The target was UDP-4-amino-4,6-dideoxy-N-acetyl-beta-L-altrosamine N-acetyltransferase from Alteromonadaceae, possibly just one domain of the protein. The site spanned helices, strands and connecting loops, with a mixture of aromatic, aliphatic and charged side chains.

Target sequence: MFEFKLMTADDLPQVLKWRTSKVVTQFMFTDIEADLHAQQQWFKRTKQDTSCCYWLIYYQEKAIGVLSINDIDVNHQSCSWGFYIGDENVRNLGGLIPPYFYNFVFSQTIIETITAEVMEHNQQVKKLHKLHGYQFIETLSQHVCKVEHYFDVDVFKLTKTAWLTKKRFAKFEASFERDVKLNVVLNTEIEKST

Starting nanobody (VHH): EVQLQASGGGLVQAGGSLRLSCAASRSSSFFFNAGWYRQAPGKQRELVASITGSGSAHYPDSVKGRFAISRDNAENTVYLQMNSLKPEDTAVYYCNTYDFFDRLFWGQGTQVTVSS

Every structure and binding outcome described here was computed, and none was measured. Residues are numbered sequentially along each chain, not by an antibody scheme. All swaps were in the nanobody, and each round was built on the best design so far, the current lead.

## Round 1: S28E and F32H

S28E put an acid into CDR1, and F32H made a ring in that loop more polar. The starting design had no reliable pose, so neither old residue had known contacts. Compared with the current lead, the variant's predicted binding was judged about equivalent. Its pose was also uncertain, and the start was retained.

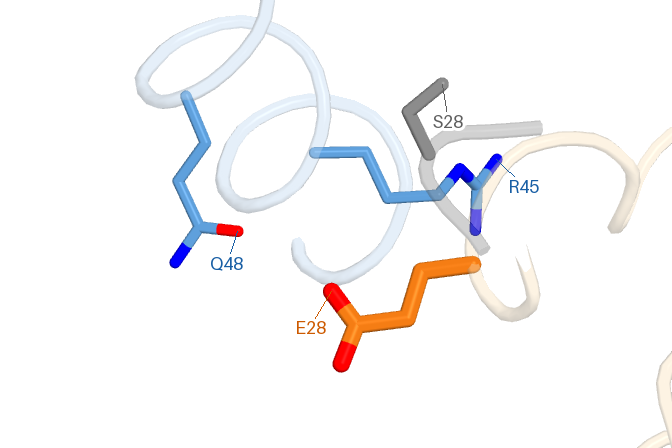
S28E near target R45 and Q48, with the old binder laid onto the new pose, the old side chain gray, the new one orange and target residues blue. Only one of the repeated predictions is pictured each time, with dashes for its possible hydrogen bonds; the text goes by what most predictions agree on, which may be fewer bonds.

## Round 2: T52Y and F100I

T52Y added a large ring to CDR2, while F100I replaced a CDR3 ring with a branched chain. Neither old residue could be placed on the target. With these swaps, predicted binding weakened. No dependable pose emerged to explain why.

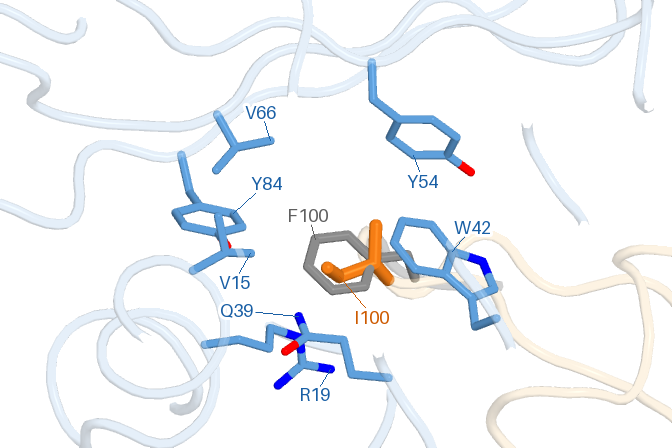
F100I among target V15, R19, Q39 and W42.

## Round 3: S28A and R103A

S28A removed a CDR1 hydroxyl and R103A a positive charge in CDR3, both without established partners. Predicted affinity was compromised. Losing the long, charged arginine was the bigger chemical change, but the unresolved pose could not confirm it as the cause.

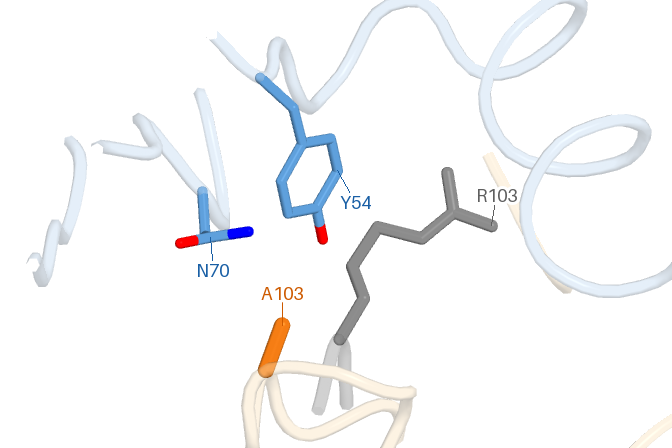
R103A near target Y54 and N70, with the old binder laid onto the new pose.

## Round 4: S28F and S54D

Two serines with unknown contacts were replaced, by a ring in CDR1 (S28F) and an acid in CDR2 (S54D). Against the current lead, modelled binding was judged worse. The nanobody still had no settled position, leaving the drop unexplained.

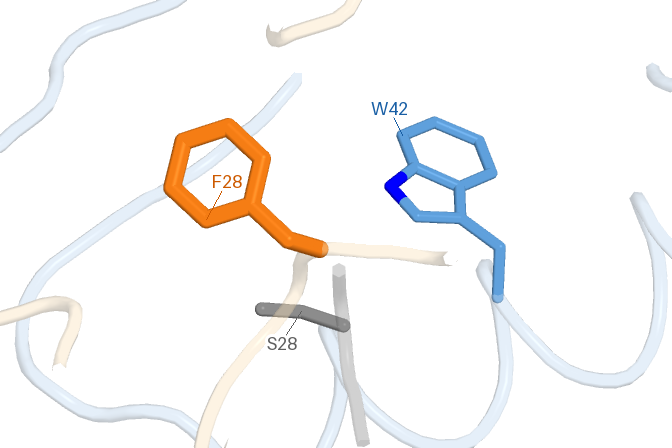
S28F near target W42, with the old binder laid onto the new pose.

## Round 5: F100K and F101G

F100K and F101G removed two neighboring CDR3 rings, whose partners were undefined. With the pair, computed binding weakened. There was no trustworthy pose, though trading so much hydrophobic surface for a charge and a flexible glycine was a plausible cost.

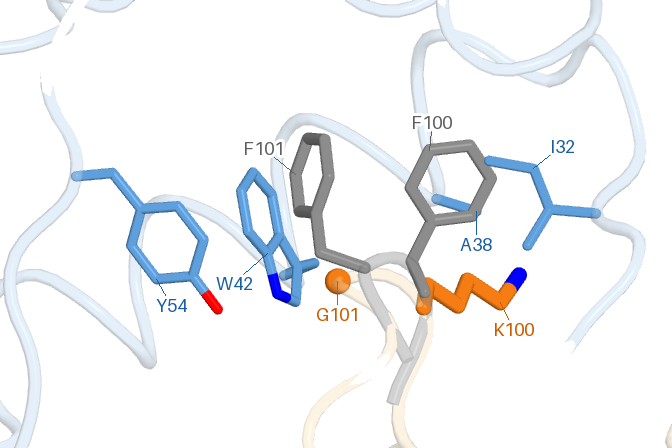
F100K and F101G near target I32, A38, W42 and Y54, with the old binder laid onto the new pose.

## Round 6: S28F and S56T

S28F was paired with S56T, which added a methyl group in CDR2. Neither serine had assignable contacts. Expected affinity fell, and the pose stayed uncertain. Sharing S28F with round 4 cast suspicion on that swap, but it was never tested alone.

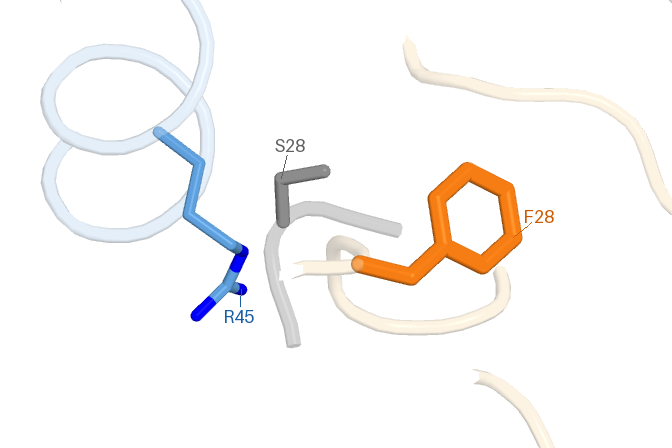
S28F near target R45, with the old binder laid onto the new pose.

## Round 7: N33I and F101W

N33I made a CDR1 position hydrophobic, and F101W enlarged a CDR3 ring. What the old residues touched was unknown. The variant's predicted binding was judged level with the current lead's. The added nonpolar bulk brought no reliable pose, and neither swap was kept.

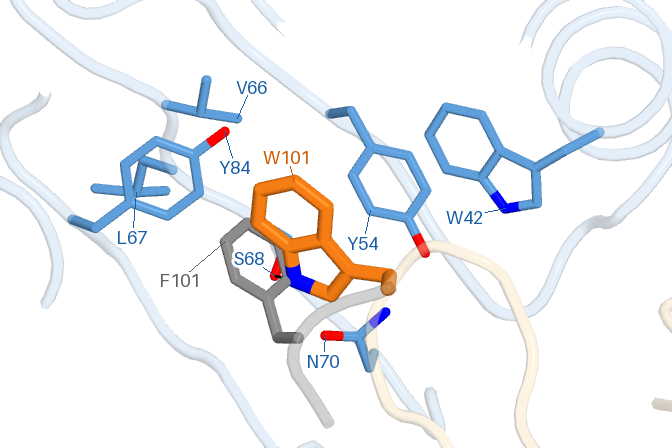
F101W among target W42, Y54, V66 and Y84.

## Round 8: F30L and R103E

F30L trimmed a CDR1 ring to leucine, and R103E reversed a CDR3 charge, again at positions without defined contacts. With these swaps, modelled binding weakened. The pose remained unresolved, but this result and round 3 were both consistent with a preference for arginine at binder position 103.

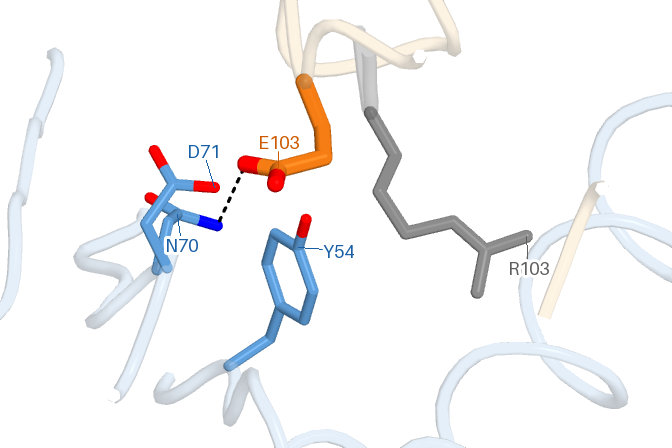
R103E near target Y54, N70 and D71, with the old binder laid onto the new pose.

## Round 9: F30G and F32Y

Two CDR1 phenylalanines without known partners changed: F30G removed a side chain and F32Y added a hydroxyl. Predicted affinity improved greatly, and the variant became the current lead.

A defined pose appeared. Binder Y32 rested against target A38 and W42, while binder G30 only grazed target D49. Glycine may have removed an obstruction or let the loop bend so that the tyrosine could settle against the helix, but the two contributions could not be separated.

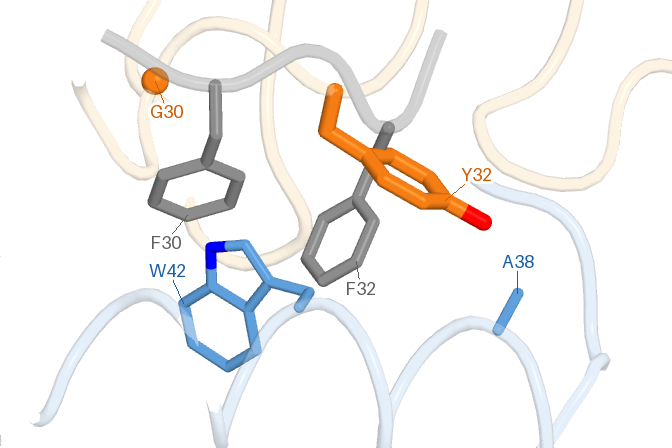
F32Y and F30G with target A38 and W42, the old binder laid onto the new pose.

## Round 10: S29D and H58N

S29D replaced a CDR1 serine that lay against target R45, T46 and D49 and hydrogen-bonded to D49 through both backbone and side chain. H58N replaced a CDR2 histidine with no lasting contact. Against the current lead, predicted binding was judged far worse.

The defined pose was lost, and both swaps were dropped. An aspartate beside target D49 could have been repelled in that arrangement, although H58N might also have contributed.

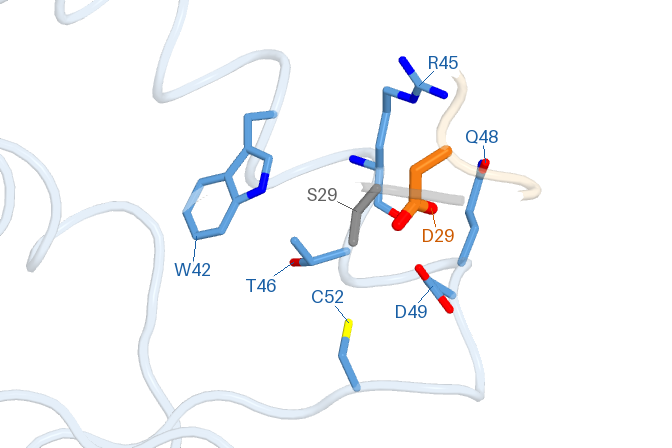
S29D near target R45, T46 and D49, with the variant laid onto the earlier design's pose.

## Round 11: S29D and L104K

S29D again replaced the serine bonded to target D49, this time alongside L104K in CDR3, where leucine had contacted target T30, H143 and V144. With this pair, computed binding improved, and both swaps were carried forward.

The pose shifted. Binder K104 formed a salt bridge with target E117 and a hydrogen bond to H143, while binder D29 just brushed target R45. Binder Y32 left target W42 for I32, binder N33 met target T30, and framework Y37 bonded to the target's H143 backbone. Two backbone hydrogen bonds disappeared, from binder F31 to target R45 and from binder R45 to target Y150.

Lysine probably suited the spot because it could reach an acid that leucine could not pair with. The result also showed that S29D was tolerable in the right company.

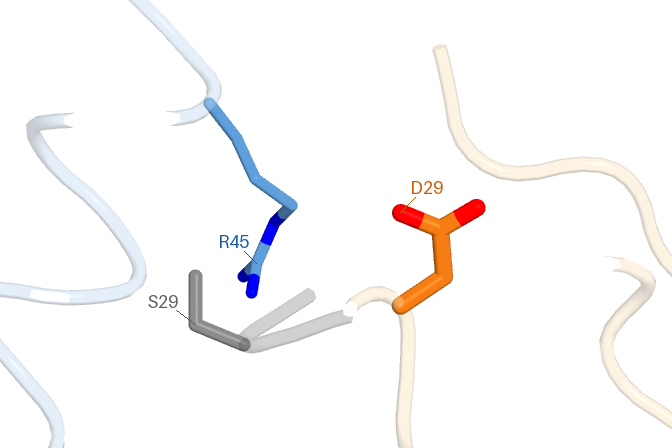
S29D near target R45, with the old binder laid onto the new pose.

## Round 12: Y32N and D99W

Y32N shrank the CDR1 ring that lay on target I32 and hydrogen-bonded to the E33 backbone. D99W replaced a CDR3 aspartate that touched and hydrogen-bonded to target W42. Expected affinity was severely compromised.

No reliable pose survived. Asparagine likely offered too little packing surface, and tryptophan could have crowded target W42 while giving up the hydrogen bond. Either might have accounted for the loss.

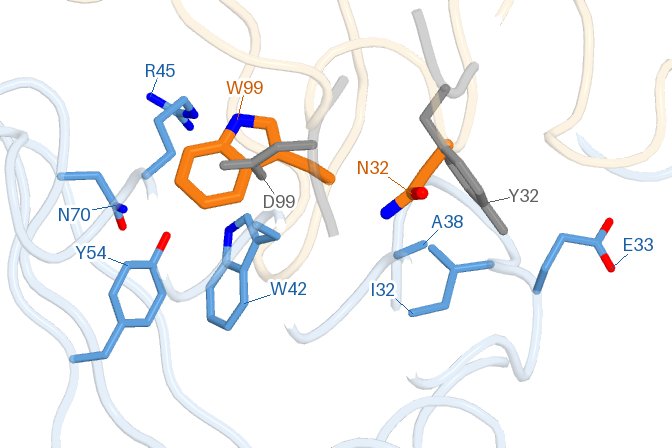
D99W and Y32N near target I32, E33, A38 and W42.

## Round 13: S28F and K104L

S28F enlarged a serine with no persistent contact, and K104L restored leucine in place of the lysine bonded to target E117 and H143. Compared with the current lead, modelled binding was judged much worse.

Binder F28 lay on target R45, L104 touched H143, and F100 gained target L16 and R19. However, the lysine's bonds were gone, along with framework Y37's contacts with target H143 and framework Q44's bond to the T139 backbone. The lysine had probably helped secure this edge of the interface, though S28F, present in two earlier declines, could have shared the blame.

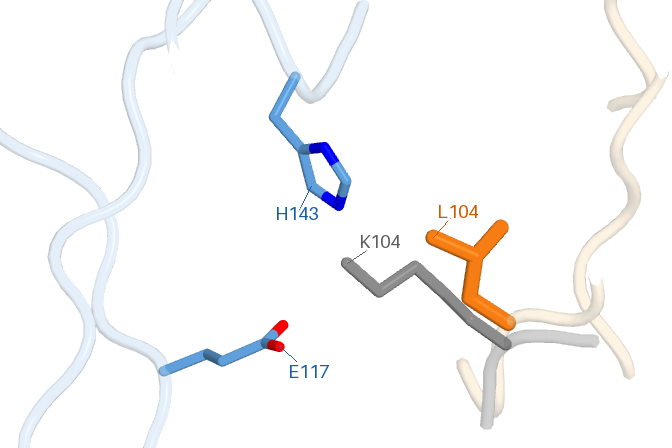
K104L beside target E117 and H143.

## Round 14: D102H and K104N

D102H replaced a CDR3 aspartate that formed a salt bridge with target R19, packed against M28 and F29, and hydrogen-bonded to the F29 and T30 backbones and the T30 side chain. K104N shortened the lysine linked to target E117 and H143. With these swaps, predicted binding weakened sharply.

The pose became uncertain. Removing two salt bridges at once was the likely reason, and a bulkier histidine would have struggled to reproduce the aspartate's hydrogen bonds.

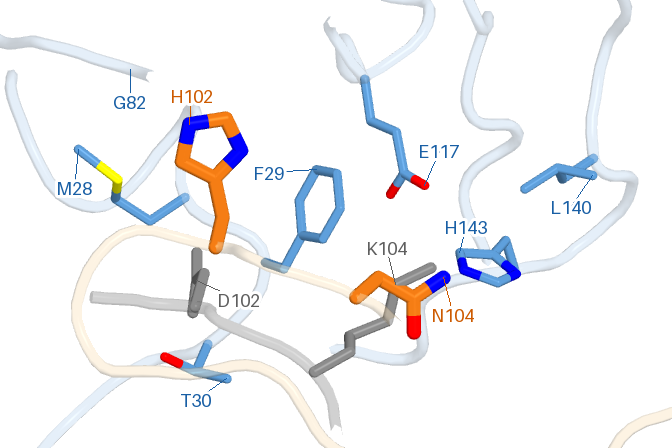
D102H and K104N near target M28, F29, T30, E117 and H143.

## Round 15: Y98V and F101M

Both swaps removed CDR3 rings. Y98V replaced one lying on target F29 and T30, and F101M one nestled among target W42, Y54, V66 and Y84. Computed affinity declined, so the current lead stood.

Binder M101 kept all of phenylalanine's partners, whereas V98 reached only target T30. The lost contact with target F29 suggested that valine was too short.

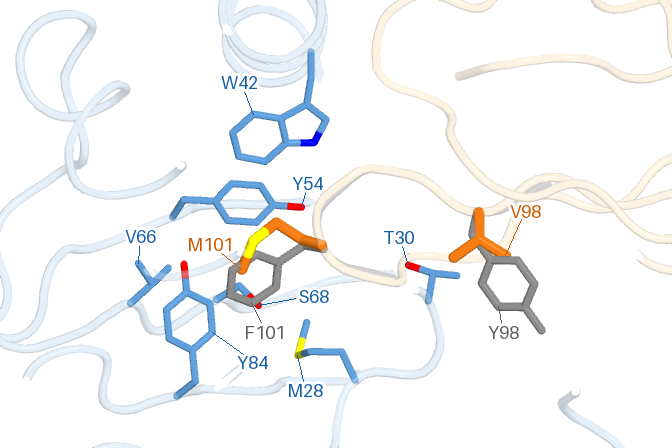
F101M and Y98V with target T30, W42, Y54, V66 and Y84.

## Round 16: S28L and F101M

S28L replaced the CDR1 serine that had no steady partner, and F101M again replaced the ring among target W42, Y54, V66 and Y84. Against the current lead, predicted binding was judged better, and both swaps were kept.

Binder L28 made no lasting contact, and M101 retained the same neighbors. Binder G30 gained a backbone hydrogen bond to target R45, and binder F100 exchanged target A38 for V15 and L16. Flexible methionine may have let CDR3 settle differently, or leucine may have reshaped CDR1. The contacts did not decide between these, but the result strengthened the case against Y98V in round 15.

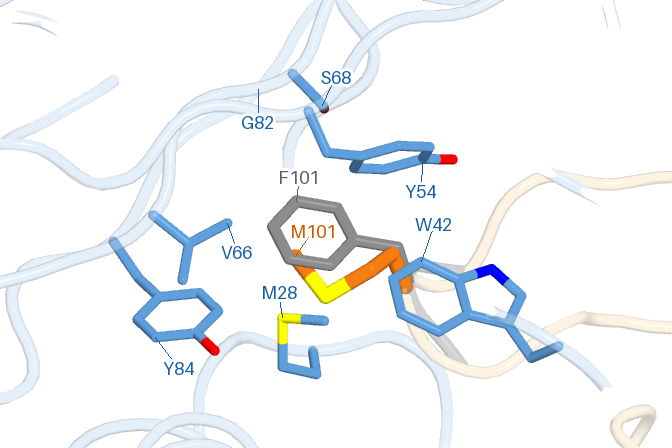
F101M among target W42, Y54, V66 and Y84.

## The final design and what the target wants

The round 16 variant was the best overall, carrying S28L, S29D, F30G, F32Y, F101M and L104K. It had a confidently modelled interface and far better predicted binding than the start.

Final sequence: EVQLQASGGGLVQAGGSLRLSCAASRSLDGFYNAGWYRQAPGKQRELVASITGSGSAHYPDSVKGRFAISRDNAENTVYLQMNSLKPEDTAVYYCNTYDFMDRKFWGQGTQVTVSS

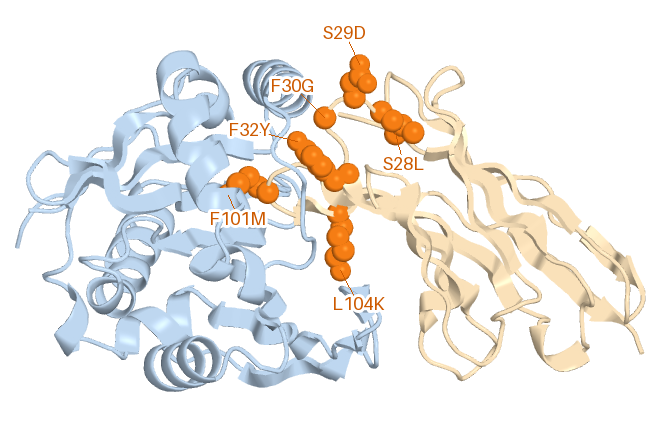
The whole final complex, with the target pale blue, the binder pale orange and side chains that differ from the start as orange spheres.

The predictions favored a CDR3 with a hydrophobic center and charged flanks, though paired swaps left each single preference an inference. Binder F100 lay against target V15, L16, R19, I32, Q39 and W42, while M101 occupied the largely aromatic patch of W42, Y54, V66 and Y84. Binder Y98 supplied a ring long enough to reach target F29. Around them, binder D99 bonded to target W42, D102 paired with R19 and gripped the M28–T30 loop, R103 paired with D49 and D71, and K104 reached E117 and H143.

In CDR1, the models favored glycine at position 30 together with tyrosine at 32, the ring lying on target I32 and A38 and the backbone of positions 29 and 30 bonding to target R45. CDR2 and the framework extended the interface: binder S54 bonded to target E33, Y37 and W106 met H143, and L47, H58, Y59 and P60 covered the V144–Y150 stretch.

The predictions argued against removing or reversing the charges at binder positions 102 to 104, stripping hydrophobic bulk from 100 and 101, shrinking the tyrosines at 32 and 98, and placing a bulky residue at 99 or phenylalanine at 28.